# Mutating a minibinder against a Bacteroidota SRPBCC protein

The binder covers a stretch of β-strands and neighboring loops on an SRPBCC domain-containing protein from Bacteroidota, a largely hydrophobic surface with a few charged side chains. All structures and binding outcomes here are computer predictions, not measurements.

Target sequence: MRKVDVHILIKTDPAGVIRAFTDPSLLRDWWSVEKSFIELRTGGLYTLAWQVTAQGIGYITTGIIHSYHPEAELVIGNLLYINAEKPFLGPMTLRVKATGTDGGSILYLCQEGYLEGEVWEWYYHSVQEAWPEVLRGLKGYLEARPA

Starting binder, a helical protein of 94 residues: MSEIEVEDYIFDKFEEKSKENGISPEAMNVVRGLVFKQVPKFVNGEISVEEVLEELREYDVDEILERAGISEEEWDEALEILAEVLREVEEERR

Each variant is made from the reference, the best design so far, and compared with it. Mutated residues are always the binder's, and the residues they contact are the target's.

## Phenylalanine in place of Asn29

Asn29, in helix 2, lies against target Leu45 and Ile64 and hydrogen-bonds to Thr62 and the backbone of Thr62, Gly63 and Asn78. What happens with a ring here?

Result: Predicted binding is far weaker, and the reference stands. No reliable pose emerges, probably because phenylalanine is bulky and cannot make those hydrogen bonds.

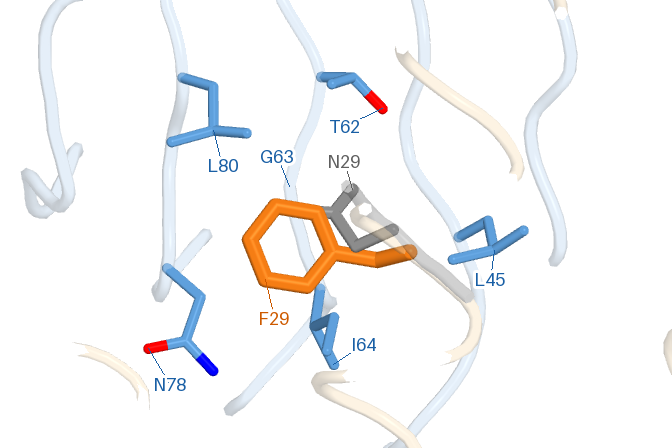
Phenylalanine (orange) in place of Asn29 (gray), with target Leu45, Thr62, Gly63, Ile64 and Asn78 (blue). Throughout, dashed lines are the polar contacts of just the one model drawn; the text counts only contacts that most of the models share.

## Leucine in place of Phe11, lysine in place of Glu26

Phe11 grazes target Phe37, and Glu26 rests on target Ile64. How does this pair fare?

Result: The variant is a much poorer predicted binder and is dropped. Leu11 packs against Phe37, Lys26 shifts to Asn78, and binder Arg67 hydrogen-bonds to the Gly90 backbone. These contacts leave the decline unexplained.

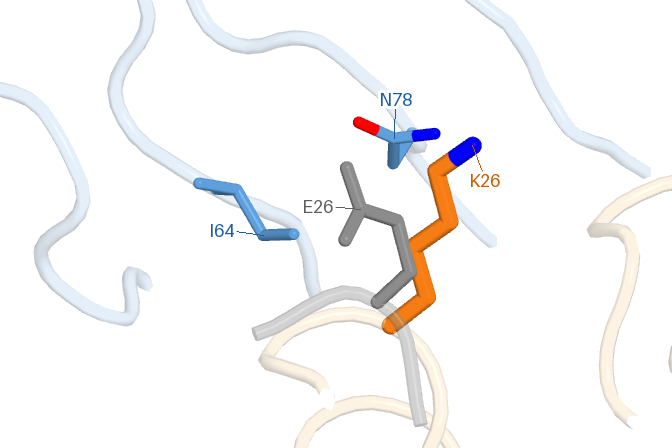
Lysine in place of Glu26, with target Ile64 and Asn78.

## Glutamate in place of Asp12

Asp12, in helix 1, only brushes target Phe37. Does a longer acid matter?

Result: The mutation is predicted to strengthen binding and enters the reference. Glu12 has no lasting target contact, so the benefit may come from glutamate's greater preference for helices.

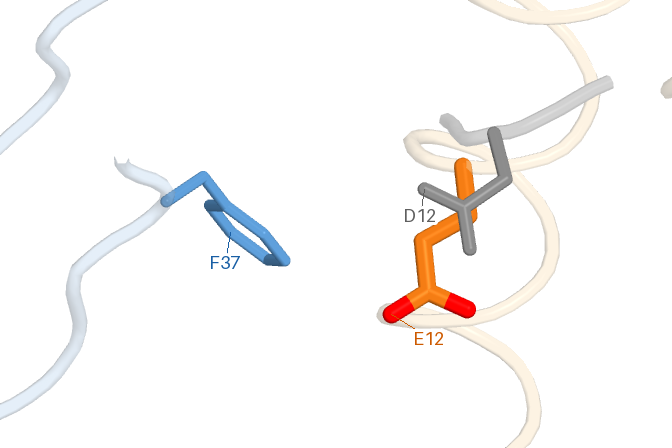
Glutamate in place of Asp12, with target Phe37.

## Alanine in place of Leu34

Leu34 leans on Phe88, in a target loop. What does trimming it do?

Result: Predicted binding is about the same, so leucine stays. Ala34 scarcely reaches Phe88, suggesting that this contact contributes little.

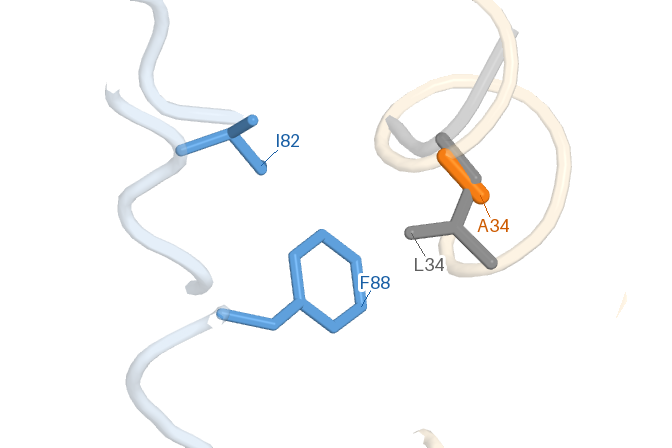
Alanine in place of Leu34, with target Ile82 and Phe88.

## Leucine in place of Glu7, phenylalanine in place of Lys19, glutamate in place of Pro25, methionine in place of Phe36

Glu7 and Lys19 form salt bridges with target Lys35 and Glu39, and Pro25 touches target Ile64. Phe36 spans target Lys35, Phe37, Thr47, Ala49, Ile57 and Ile60. What follows from changing all four?

Result: The variant is level by the score and is not kept. Both bridges go, but Leu7 reaches Phe37, Glu25 meets Gly43, and Met36 retains much of the ring's patch. New contacts from binder Ile4, Pro40 and Asn44 may help offset the losses.

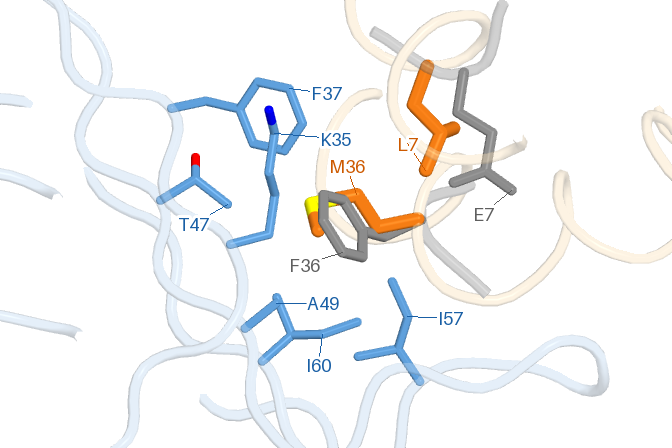
Methionine in place of Phe36 and leucine in place of Glu7, with target Lys35, Phe37, Thr47 and Ile60.

## Phenylalanine in place of Glu26, tryptophan in place of Phe36

Glu26 touches target Ile64, while Phe36 covers the patch around Thr47 and Ile60. What do larger side chains bring?

Result: They are expected to reduce affinity sharply and are discarded. The binder has no convincing placement. Crowding is plausible, though either mutation could be responsible.

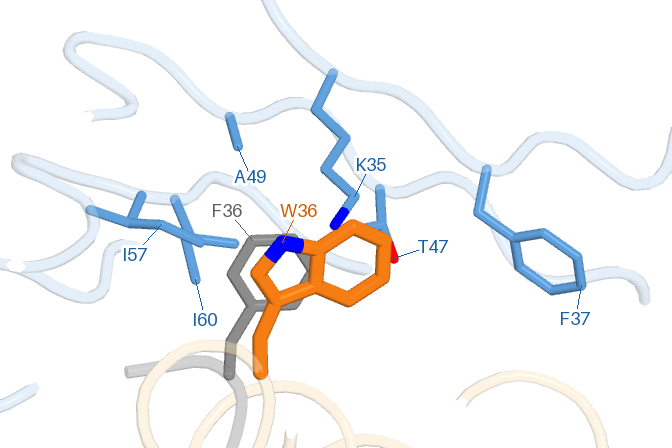
Tryptophan in place of Phe36, with target Phe37, Thr47, Ala49 and Ile60.

## Threonine in place of Gly33, tryptophan in place of Leu34

Gly33 lightly touches target Ile60, Thr62 and Ile82, and Leu34 meets Phe88. How does added bulk play out?

Result: Predicted binding is much weaker, and neither mutation is kept. Thr33 contacts Leu80, Ile82 and Phe88, and Trp34 stays on Phe88. The extra volume may keep helix 2 from seating properly.

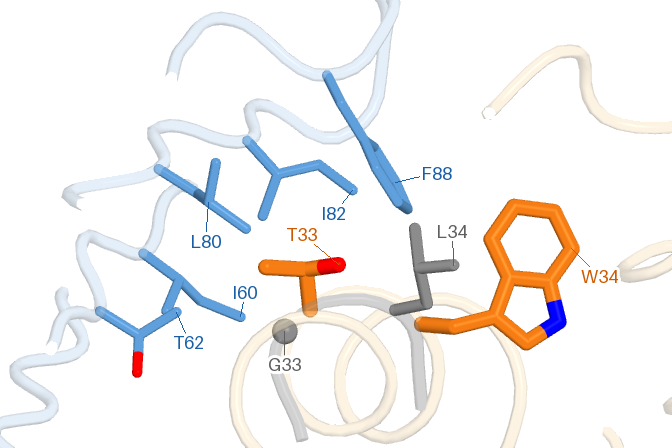
Threonine in place of Gly33 and tryptophan in place of Leu34, with target Leu80, Ile82 and Phe88.

## Tyrosine in place of Asp8, valine in place of Glu26, histidine in place of Asn29, proline in place of Arg67

Asp8 pairs with target Lys35, Glu26 touches target Ile64, Asn29 bonds to the target backbone, and Arg67 lies on Pro91 and Leu115. What is the combined effect?

Result: Far inferior by the score, the variant is set aside with its pose uncertain. Losing Asn29 may suffice, and proline could also disrupt helix 4.

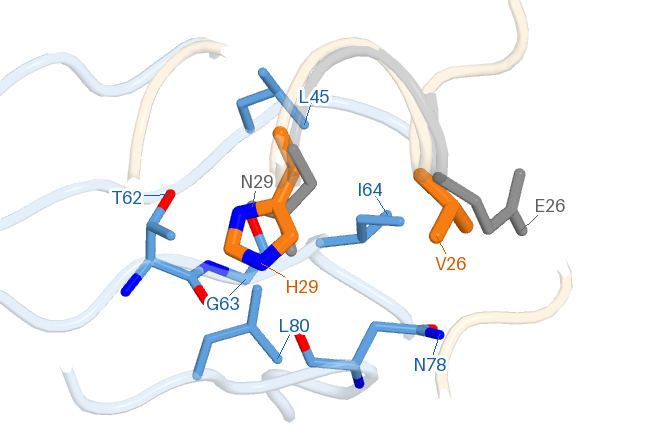
Histidine in place of Asn29 and valine in place of Glu26, laid onto the reference pose near target Thr62, Ile64 and Asn78.

## Lysine in place of Gly33

Gly33 sits just above target Ile60, Thr62 and Ile82. What does a long, charged side chain do there?

Result: It is predicted to weaken binding greatly, so glycine remains. No dependable pose is found. As threonine also suggested, there seems to be little room here.

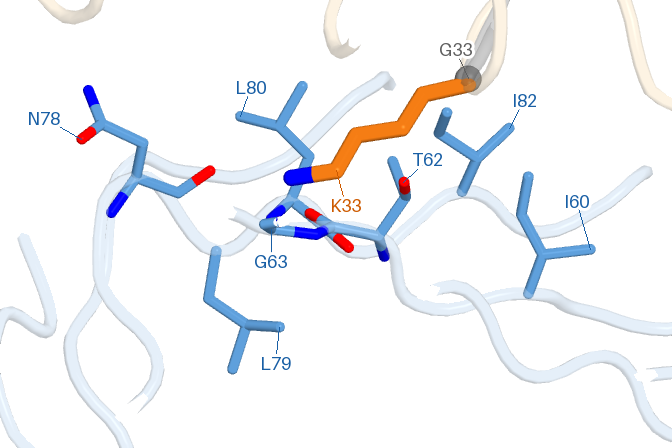
Lysine in place of Gly33, laid onto the reference pose near target Ile60, Thr62, Leu80 and Ile82.

## Tyrosine in place of Lys19, methionine in place of Lys37

Lys19 pairs with target Glu39 but sits near the like-charged Arg41. Lys37 hydrogen-bonds to the target's Asn83 backbone. What comes of replacing both?

Result: Expected affinity hardly changes, and the reference holds. Tyr19 hydrogen-bonds to Arg41, and Met37 settles on Ile57, Ile60, Ile82 and Ala84. Gains and losses may cancel.

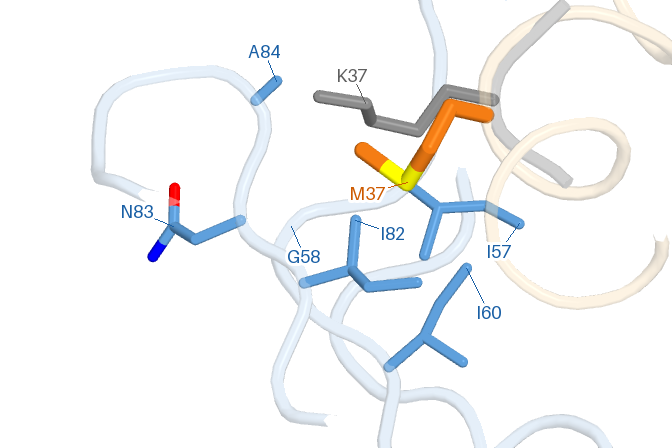
Methionine in place of Lys37, with target Ile57, Ile60, Ile82, Asn83 and Ala84.

## Leucine in place of Lys37, leucine in place of Ile64

Lys37 bonds to the Asn83 backbone, and the binder's Ile64 touches target Phe88 and Gly90. How do two leucines compare?

Result: This is a better predicted binder and becomes the reference. Leu37 nestles against Ile57, Ile82 and Ala84, and Leu64 against Leu80, Phe88 and Pro91. Both plausibly suit these nonpolar surroundings, but their contributions cannot be separated.

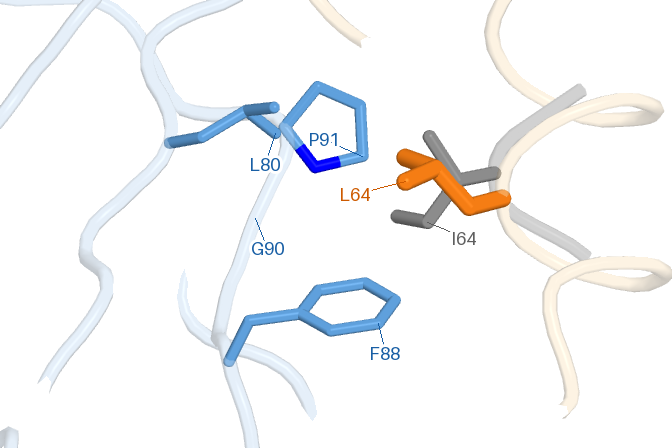
Leucine in place of binder Ile64, with target Leu80, Phe88, Gly90 and Pro91.

## Methionine in place of Pro25, glutamine in place of Asn29, glutamine in place of Phe36, isoleucine in place of Arg67

Pro25 touches target Ile64, Asn29 bonds around Thr62, Phe36 covers the Ile60 patch, and Arg67 meets Pro91 and Leu115. Where does this set lead?

Result: Predicted binding is far weaker, with no trustworthy pose, and the set is rejected. Gln29 may be too long for asparagine's hydrogen bonds, and Gln36 too polar for its patch.

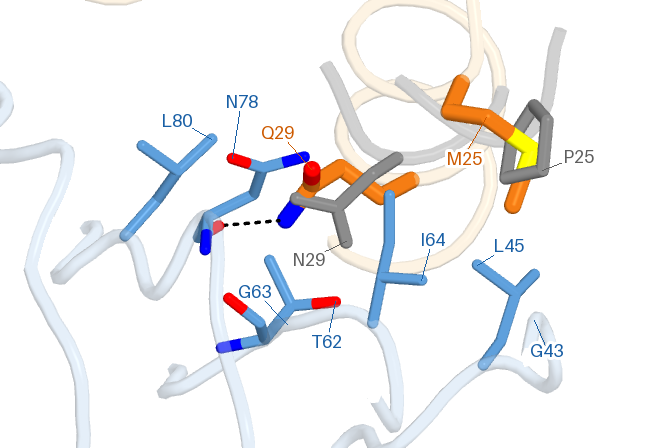
Glutamine in place of Asn29 and methionine in place of Pro25, with target Leu45, Thr62, Ile64 and Asn78.

## Leucine in place of Asn29, threonine in place of Gly33, valine in place of Leu37, leucine in place of Pro40

Asn29 bonds to the target backbone, Gly33 skims Thr62, Leu37 contacts Ile57, Ile82 and Ala84, and Pro40 grazes Ile57. How does helix 2 take these mutations?

Result: The variant is a far poorer predicted binder, lacks a clear pose and is dropped. Leu29 cannot form side-chain hydrogen bonds and Thr33 may crowd the interface, though no mutation is isolated.

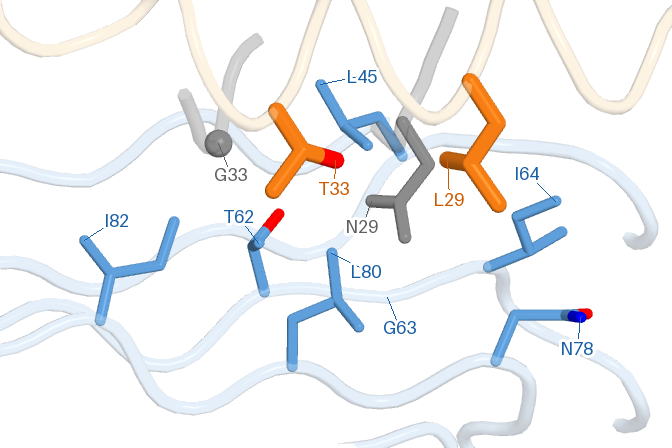
Leucine in place of Asn29 and threonine in place of Gly33, with target Thr62, Asn78, Leu80 and Ile82.

## Aspartate in place of Ile4, serine in place of Glu15, isoleucine in place of Arg32, arginine in place of Lys41

Ile4 and Lys41 lack steady contacts, and Glu15 sits near the like-charged target Glu39. Arg32 lies on target Leu45 and hydrogen-bonds to Thr47. What do these four do together?

Result: They are expected to enhance affinity, and all join the reference. Asp4 makes a backbone hydrogen bond with Lys35, Ser15 touches Phe37 and hydrogen-bonds to Glu39, Ile32 rests on Leu45, and Arg41 reaches Gln55. Binder Glu12 and Met28 gain contacts, while Asp8 and Leu37 lose some. Relieving repulsion at Glu39 may contribute, but the credit belongs to the set.

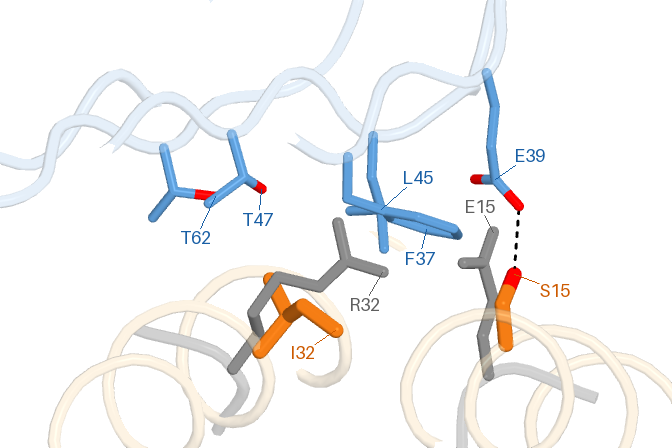
Isoleucine in place of Arg32 and serine in place of Glu15, with target Phe37, Glu39, Leu45 and Thr47.

## Methionine in place of Glu7, arginine in place of Lys19

Glu7 and Lys19 pair with target Lys35 and Glu39. Does altering them matter?

Result: Predicted binding is similar, and the reference is unchanged. Arg19 keeps the bridge and adds a hydrogen bond to the Gly43 backbone. Met7 lies against Lys35, which now pairs with binder Asp4, perhaps compensating.

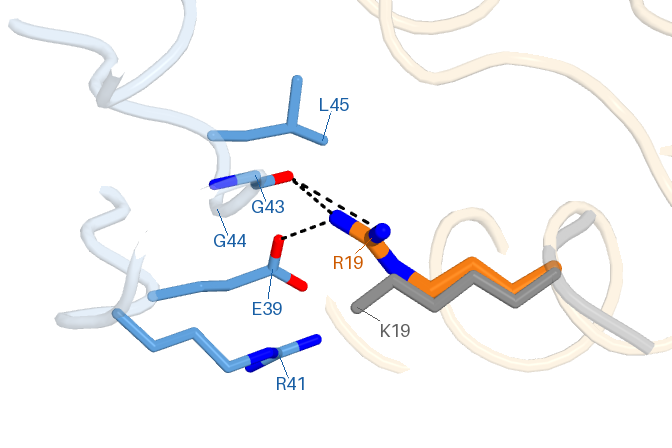
Arginine in place of Lys19, with target Glu39, Arg41 and Gly43.

## Isoleucine in place of Met28, glutamine in place of Glu63

Met28 touches target Leu45, while Glu63 has no regular partner. What do these swaps change?

Result: The score is essentially unmoved, so neither is adopted. Ile28 still meets Leu45 and Gln63 stays unengaged, suggesting that both positions are tolerant.

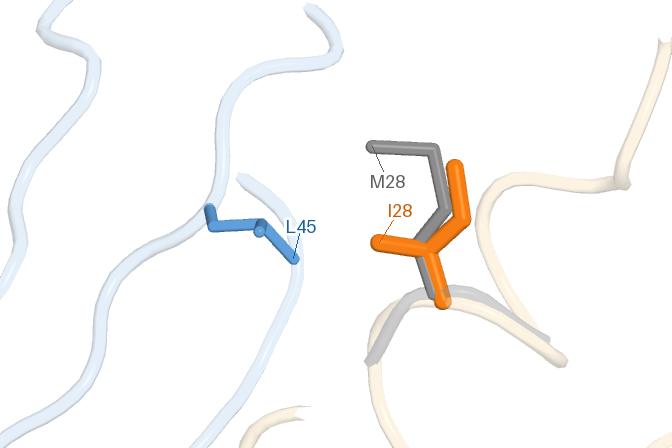
Isoleucine in place of Met28, with target Leu45.

## Glutamate in place of Asp4, phenylalanine in place of Leu37

Asp4 has a backbone hydrogen bond with target Lys35, and Leu37 contacts Ile60 and Ile82. What happens when both grow?

Result: The variant is a comparable predicted binder and is not retained. Glu4 pairs with target Arg28, and the new ring adds Ile57. Binder Glu26, Pro40 and Arg41 lose contacts, possibly offsetting this.

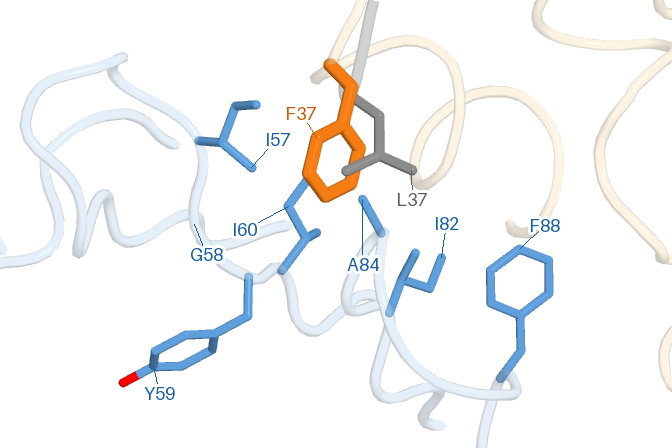
Phenylalanine in place of Leu37, with target Ile57, Ile60 and Ile82.

## Aspartate in place of Asn44, aspartate in place of Glu46

Asn44 hydrogen-bonds to the backbone of target Ala54, which Glu46 just brushes. How do aspartates fare here?

Result: Expected affinity stays much the same, and the reference stands. Asp44 only grazes Ala54 and Asp46 loses touch, so this peripheral hydrogen bond seems dispensable.

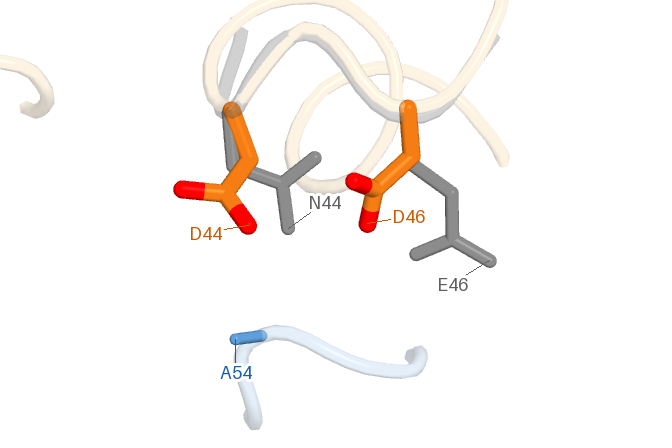
Aspartate in place of both Asn44 and Glu46, with target Ala54.

## What this target wants from a binder

The best design carries Asp4, Glu12, Ser15, Ile32, Leu37, Arg41 and Leu64. Its interface is confidently modelled, and its predicted binding is far stronger than the starting binder's.

Its sequence: MSEDEVEDYIFEKFSEKSKENGISPEAMNVVIGLVFLQVPRFVNGEISVEEVLEELREYDVDELLERAGISEEEWDEALEILAEVLREVEEERR

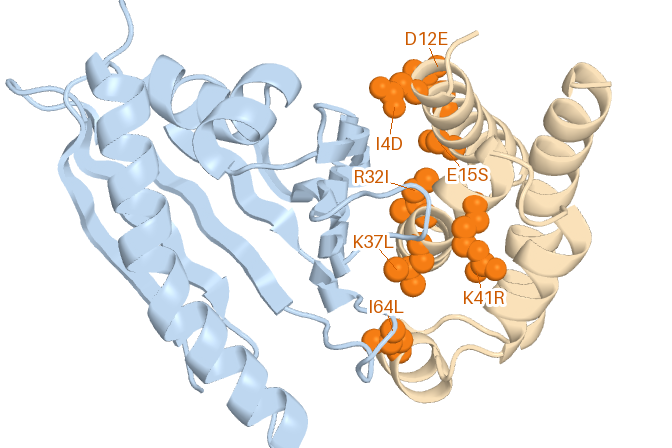
The final complex, with the target pale blue, the binder pale orange and side chains that differ from the start as orange spheres.

The predictions favor an interface centered on binder helix 2, with asparagine at 29 to hydrogen-bond to the backbone of target Thr62, Gly63 and Asn78, and glycine at 33 for a close approach. Around these they favor nonpolar side chains: phenylalanine at 36 over target Thr47 and Ile60, leucine at 37 by Ile82, isoleucine at 32 on Leu45, and leucine at 64 on Leu80 and Phe88. In helix 1 they favor glutamate at 12 and serine at 15, facing target Glu39. Of the retained mutations, only Glu12 was tested alone.

The salt bridges from binder positions 7 and 19 appear replaceable. The predictions argue most clearly against replacing Asn29 or enlarging Gly33. Changing Glu26, or putting tryptophan or glutamine at 36, also accompanies large predicted losses, though always alongside other mutations.